Mutating a helical minibinder against a ClbS/DfsB family protein

The target is a ClbS/DfsB family four-helix bundle protein from Chloroflexota.

Target sequence: MNTRELLKQRLATLDALTRGGSLRRGSSQSDDVAAQLTSQWNAEKRLIKRVLSEPADPTETLSHWRERTENFRDKFPEREGWTDQQGNDWNAALVLQAIDNLFEHIENWSSEVETFDDE

Starting binder sequence: SLSLKEIYKKIDKVLKKFEKEFDKAAKKIEKGKDPDKVVNKLYDKMLKSFKKVKKIAKGNKDEKEIASYADAVIKEIALLLVEVHNLADLKN

Predicted starting complex, target first:
């Protein structure tokens, strides 16, 4: 299984977890934790779709997207109106965390596939 | 006073309107329009959308549930701006 196939499988899992991108259900059980997790998973889904749409190697695309997201964070330091109640710059942080999660996912899979040759 | 359902609809309307502006901005970037101008214009629209969502959320009696949803919508709008910015950088 290659990296693109891995990401397609991850996307299908995230689609199931997010009910196809819904930001809400009018549930009395709505929870800040559930909303935060949904926002994080939606950030990962959007990133995977971007990576799969590019002809470049997925790892290379992720590295470039990380660099650009860091440039965005530096360029737009205004946090008024988009910080959460804890004062975090969550929009760039959501994308950066999504990138880190996908790198970790790819690295874990790659580590399991690689065999030995060393001593 | 507005019902909870009407408040959710008002917040959804802000998100849907911004999604249309996002689509327009992405197309302008794709066609090679001035990327800095497109991104800055969408950023200003994002800030206006944030103010609208926060105003709607603050003006109701069930603020806790509405605040959580408003935060989710604000996060989604911000993700769309980051994407347009990153697309504009890719074109450069």
């Amino acid at each position: 299984m290659n990296t693109r196939e891995l990401l397609k499988q991850r996307l299908a899992t995230l689609d199931a977890l997010t009910r196809g991108g819904s930001l809400r259900r009018g549930s009395s059980q709505s929870d800040d934790v559930a909303a935060q997790l949904t926002s994080q998973w939606n950030a990962e889904k959007r990133l995977i779709k971007r990576v799969l749409s590019e002809p470049a190697d997925p790892t290379e695309t992720l590295s470039h997207w990380r660099e650009r997201t860091e440039n965005f964070r530096d360029k737009f330091p205004e946090r008024e109106g988009w910080t959460d109640q804890q004062g975090n710059d969550w929009n760039a942080a959501l994308v950066l965390q999504a990138i880190d999660n996908l790198f970790e996912h790819i690295e874990n899979w790659s580590s399991e596939v690689e065999t030995f040759d060393d001593e | 006073s507005l019902s909870l359902k009407e408040i959710y609809k008002k917040i959804d309307k802000v998100l849907k309107k911004f999604e249309k502006e996002f689509d327009k901005a992405a197309k302008k970037i794709e066609k090679g329009k001035d990327p800095d101008k497109v991104v800055n214009k969408l950023y200003d629209k994002m800030l206006k959308s944030f103010k609208k969502v926060k105003k709607i959320a603050k003006g109701n009696k069930d603020e806790k549930e509405i605040a959580s949803y408003a935060d989710a919508v604000i996060k989604e709008i911000a993700l769309l701006l980051v994407e347009v910015h990153n697309l504009a950088d890719l074109k450069n």

All structures and mutational effects described here are computed predictions, not measurements.

The first mutant is K75I + D89Q, both in the binder's third helix. K75 hydrogen-bonds to target Q36 and lies against S39, W90 and L94, while D89 contacts target R68. Its predicted classification is strongly affinity-reducing, and the starting design remains the running best. No reliable bound arrangement emerges. Isoleucine cannot make lysine's hydrogen bond, and glutamine removes a negative charge beside an arginine, so either mutation could be responsible.

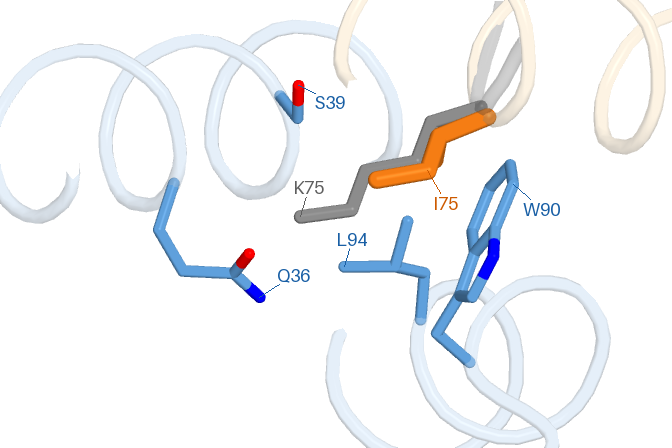
K75I is overlaid on the earlier pose near target Q36, S39, W90 and L94, with the old side chain gray, the new one orange and target residues blue. The close-ups each come from a single predicted structure, whose polar contacts are dashed; the description keeps to bonds found in a majority of the models.

Next comes I74E + D89P, also in the third helix. I74 rests on target W82, and D89 on target R68. The sequence containing this pair is predicted to bind far more loosely than the running best. Its position on the target is uncertain. Glutamate brings a charge to an aromatic contact, and proline lacks the backbone NH that a helix uses for hydrogen bonding. Both are plausible costs.

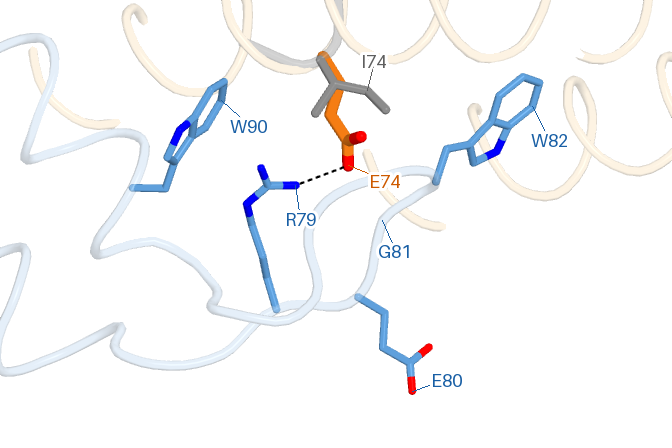
I74E is shown with target R79, G81, W82 and W90.

E83R reverses the charge of a third-helix residue that forms salt bridges with target R46 and R50. Due to E83R, the modelled interaction is severely undermined, and no convincing complex forms. The likely reason is that an attraction to the target's arginines has become a repulsion.

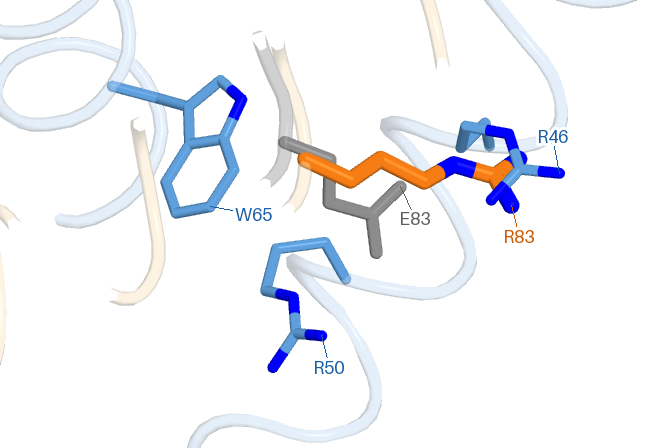
E83R is overlaid on the earlier pose beside target R46, R50 and W65.

L15R + L47P alters the first and second helices. L15 only grazes target L23, and L47 has no consistent contact with the target. Set against the running best, this variant is predicted to bind much more weakly. R15 makes no lasting contact, while P47 lies against target W82. Binder E76 trades its salt bridge with target R46 for a hydrogen bond to N42, and binder H85 reaches target F76. These shifts do not readily explain so large a loss. A proline within a helix, or a charge in place of leucine, may instead disturb the binder's own fold.

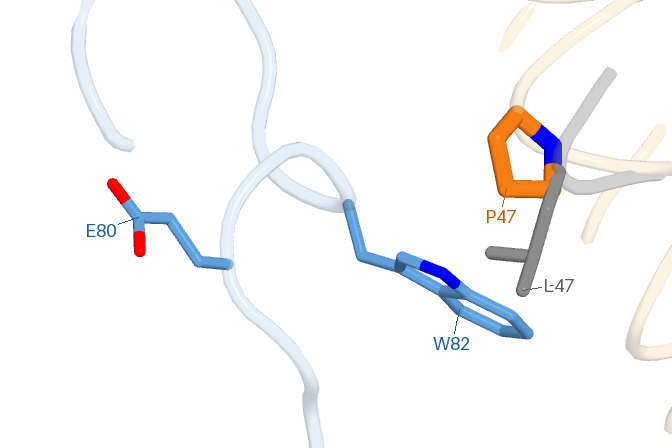
L47P is shown with target E80 and W82.

L81W enlarges a third-helix leucine that sits against target F72. This mutant is classed as strongly affinity-reducing in the prediction. It has no dependable pose, perhaps because the indole ring is too bulky for the space beside the phenylalanine.

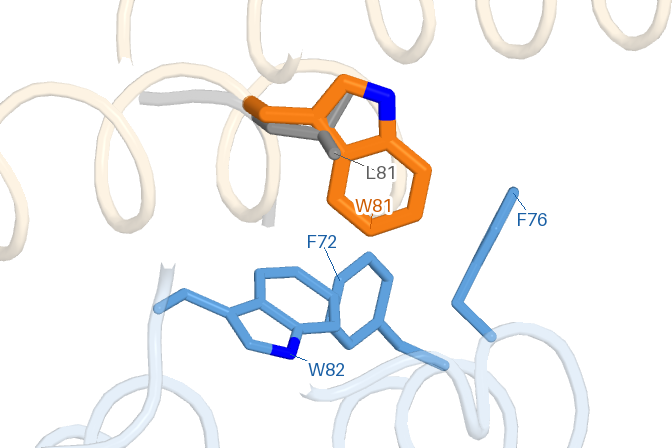
L81W is overlaid on the earlier pose near target F72, F76 and W82.

L81I changes the same contact with target F72 while keeping the side chain's size. The sequence containing L81I is expected to bind far more loosely than the running best, and it too cannot be placed with confidence. Bulk alone therefore cannot explain both results. Isoleucine branches closer to the backbone than leucine, which suggests that this site is sensitive to shape as well as hydrophobicity.

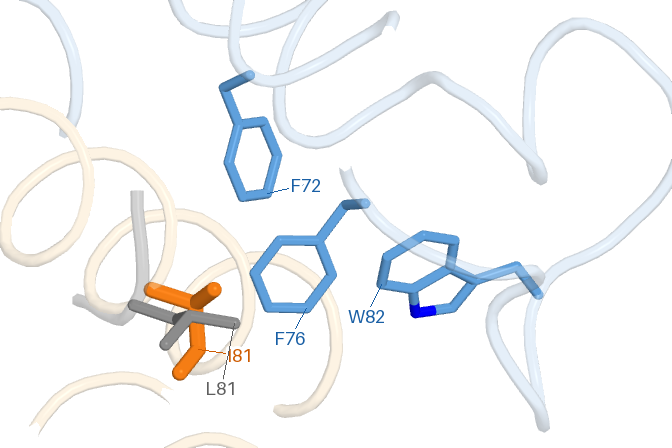
L81I is shown with target F72, F76 and W82.

K54E reverses a charge in the second helix, where the lysine just brushes target W82. With K54E, the predicted interaction is undermined, though less severely than in the preceding mutants. E54 has no persistent target contact, and binder V82 gains one with target N91. The contacts offer no clear explanation for the decline.

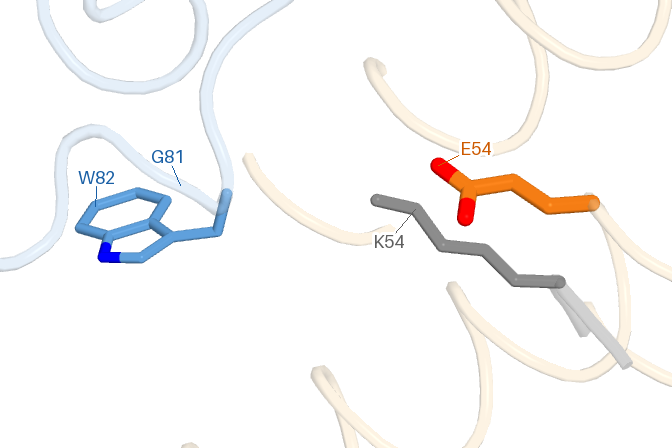
K54E is shown with target G81 and W82.

K75W replaces the third-helix lysine that hydrogen-bonds to target Q36 and lies along S39, W90 and L94. Compared with the running best, the variant is predicted to bind much more weakly. No trustworthy pose is found. Together with the mutant containing K75I, this suggests that a slender, flexible chain with a polar tip suits the site better than a branched or aromatic one.

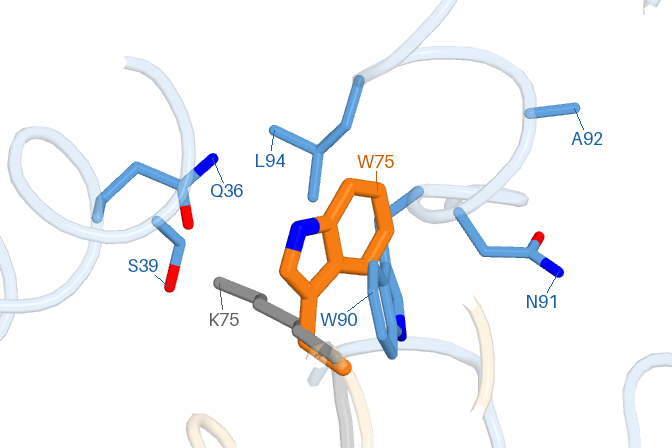
K75W is overlaid on the earlier pose among target Q36, S39, W90 and L94.

I74V + H85L combines two third-helix mutations. I74 contacts target W82, and H85 lies against target N71 and F72. The computed classification is strongly affinity-reducing, and the binder finds no well-defined position. Valine shortens the reach toward the tryptophan, while leucine gives up histidine's flat, polar ring. Their separate effects are unknown.

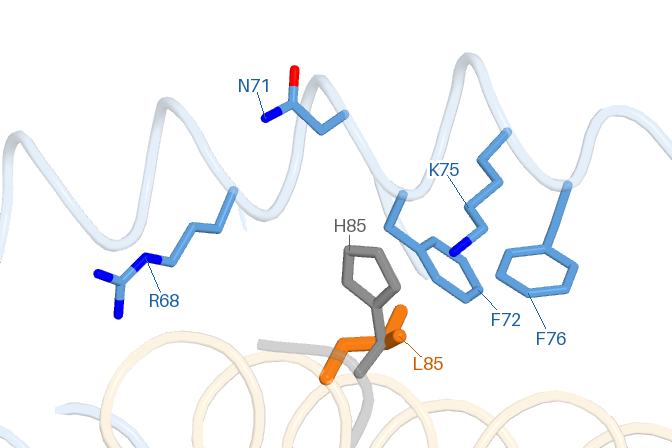
H85L is overlaid on the earlier pose near target R68, N71, F72 and K75.

H85F + L87E changes the same histidine, beside target N71 and F72, along with a third-helix leucine that rests on target W65. The sequence containing both is predicted to bind far more loosely than the running best. Again the complex is poorly defined. Phenylalanine keeps a ring but loses its hydrogen-bonding nitrogens, and glutamate puts a charge against a tryptophan. Either could be costly.

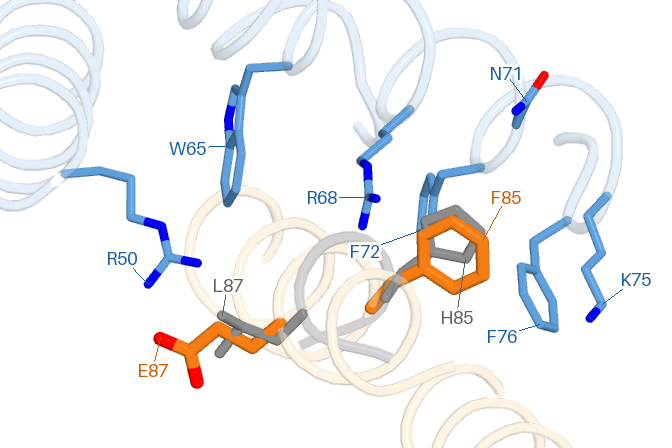
H85F and L87E are shown with target R50, W65, N71 and F72.

E83Y puts an aromatic residue in place of the glutamate paired with target R46 and R50. Due to this mutation, the computed interaction is greatly undermined. Y83 settles against target W65 and binder D71 meets target D84, but the salt bridges at position 83 are gone. As with E83R, the negative charge seems to matter, and an aromatic contact does not make up for it.

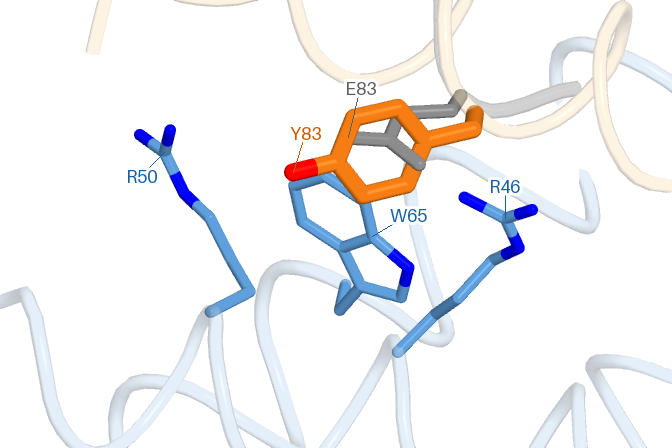
E83Y is shown with target R46, R50 and W65.

L79V shortens a third-helix side chain that contacts target A43. Against the running best, this variant is predicted to bind more tightly, and it becomes the new running best. V79 now lies against target L94 and V95. Binder E76 contacts target N42 and loses its salt bridge with R46, so that bridge appears dispensable. The compact valine probably lets the helix sit more comfortably against this hydrophobic patch.

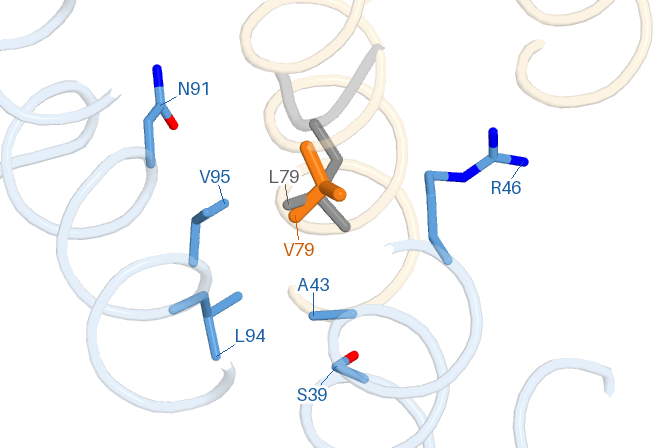
L79V is shown with target A43, R46, L94 and V95.

L47V + E83I is made with V79 in place. In this background, second-helix L47 lightly touches target W82, while E83 lies against target R46 and W65 and forms salt bridges with R46 and R50. The mutant is predicted to be strongly affinity-reducing, and neither mutation is kept. V47 has no stable target contact, and I83 touches the arginines without being able to pair with their charges. Salt bridges appear from binder E19 to target R46 and from binder D44 to target R79, while binder H85 and N86 lose contact with target N71 and R68, respectively. The earlier results at position 83 make the missing glutamate the likelier cause.

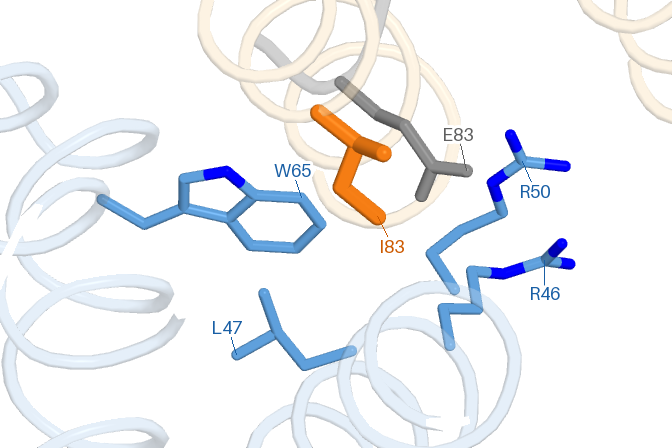
E83I is shown with target R46, L47, R50 and W65.

Y43D + H85I spans the second and third helices. In the running best, Y43 lies against target F76 and R79, while H85 contacts target N71 and F72 and hydrogen-bonds to target K75. The sequence containing this pair is expected to bind far more loosely. No credible docked arrangement results. Aspartate removes a broad aromatic surface and isoleucine cannot keep the hydrogen bond, so both may contribute.

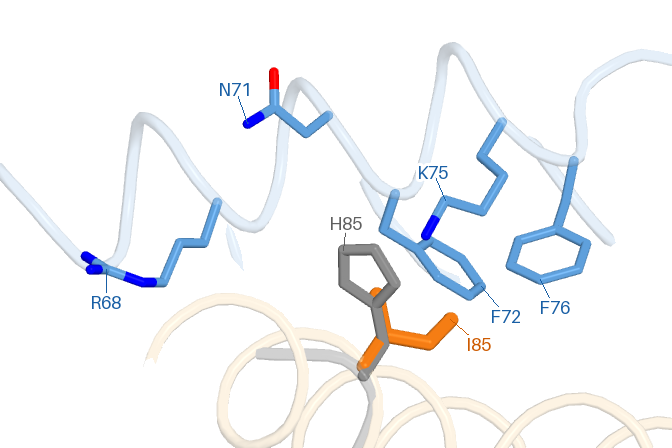
H85I is overlaid on the earlier pose near target N71, F72, K75 and F76.

E83R + H85A changes the glutamate that pairs with target R46 and R50 and the histidine that meets target N71, F72 and K75. With these mutations, the predicted interaction is severely undermined relative to the running best. The binder's placement is unresolved. E83R alone was very damaging in the starting design and could account for this, so little can be concluded about the alanine.

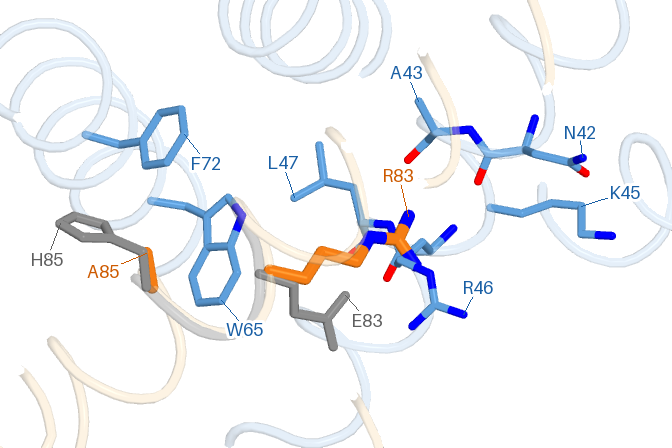
E83R and H85A are overlaid on the earlier pose near target R46, W65 and F72.

M46I + L47V alters neighboring residues in the second helix. In the running best, M46 makes only glancing contact with target N91, as L47 does with target W82. This variant is predicted to bind more tightly than the running best, and both mutations are kept. I46 rests on target W90, while V47 skims target R79 and W90. Binder Y43 also reaches W90, and binder Y8 and D36 gain contacts with target D31 and F76, respectively. The branched side chains may seat the helix better against the loop carrying W90, though neither can be credited alone. The result also fits the view that E83I caused the loss in the earlier mutant containing L47V.

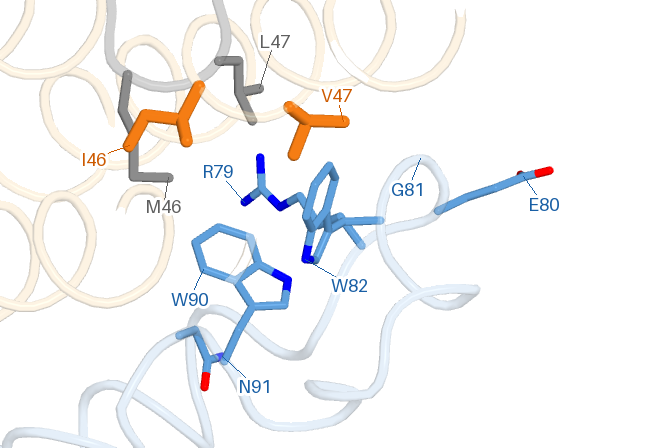
M46I and L47V are shown with target R79, W82, W90 and N91.

The best design overall carries M46I + L47V + L79V. It has a confidently modelled interface and is predicted to bind far better than the starting design.

Final binder sequence: SLSLKEIYKKIDKVLKKFEKEFDKAAKKIEKGKDPDKVVNKLYDKIVKSFKKVKKIAKGNKDEKEIASYADAVIKEIAVLLVEVHNLADLKN

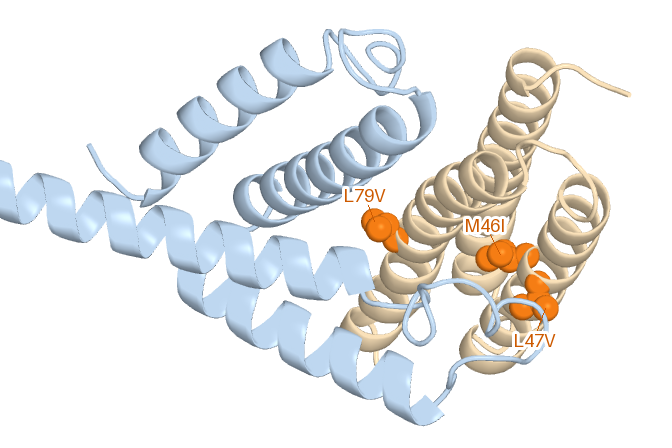
The final complex is shown with the target pale blue, the binder pale orange and the side chains that differ from the start as orange spheres.

For this target, the predictions favor a binder whose third helix combines closely fitted hydrophobic residues with well-placed polar ones. Single mutations give the clearest evidence. They support glutamate at binder position 83 facing target R46, lysine at 75 along target W90 and L94, leucine at 81 against target F72, and a compact valine at 79 against target L94 and V95. Lysine is also preferred to glutamate at 54, for unclear reasons.

Evidence from paired mutations is less direct. It favors I46 with V47 near the target's W90 loop, and retaining binder Y43 against target F76, I74 against W82, H85 beside N71 and F72, L87 against W65, and D89 beside R68. The predictions argue against removing or reversing the negative charge at 83, putting tryptophan at 75 or 81, and treating isoleucine as interchangeable with leucine at 81. More tentatively, they discourage proline in the helices and acidic residues in place of the hydrophobic side chains that meet the target's aromatic rings.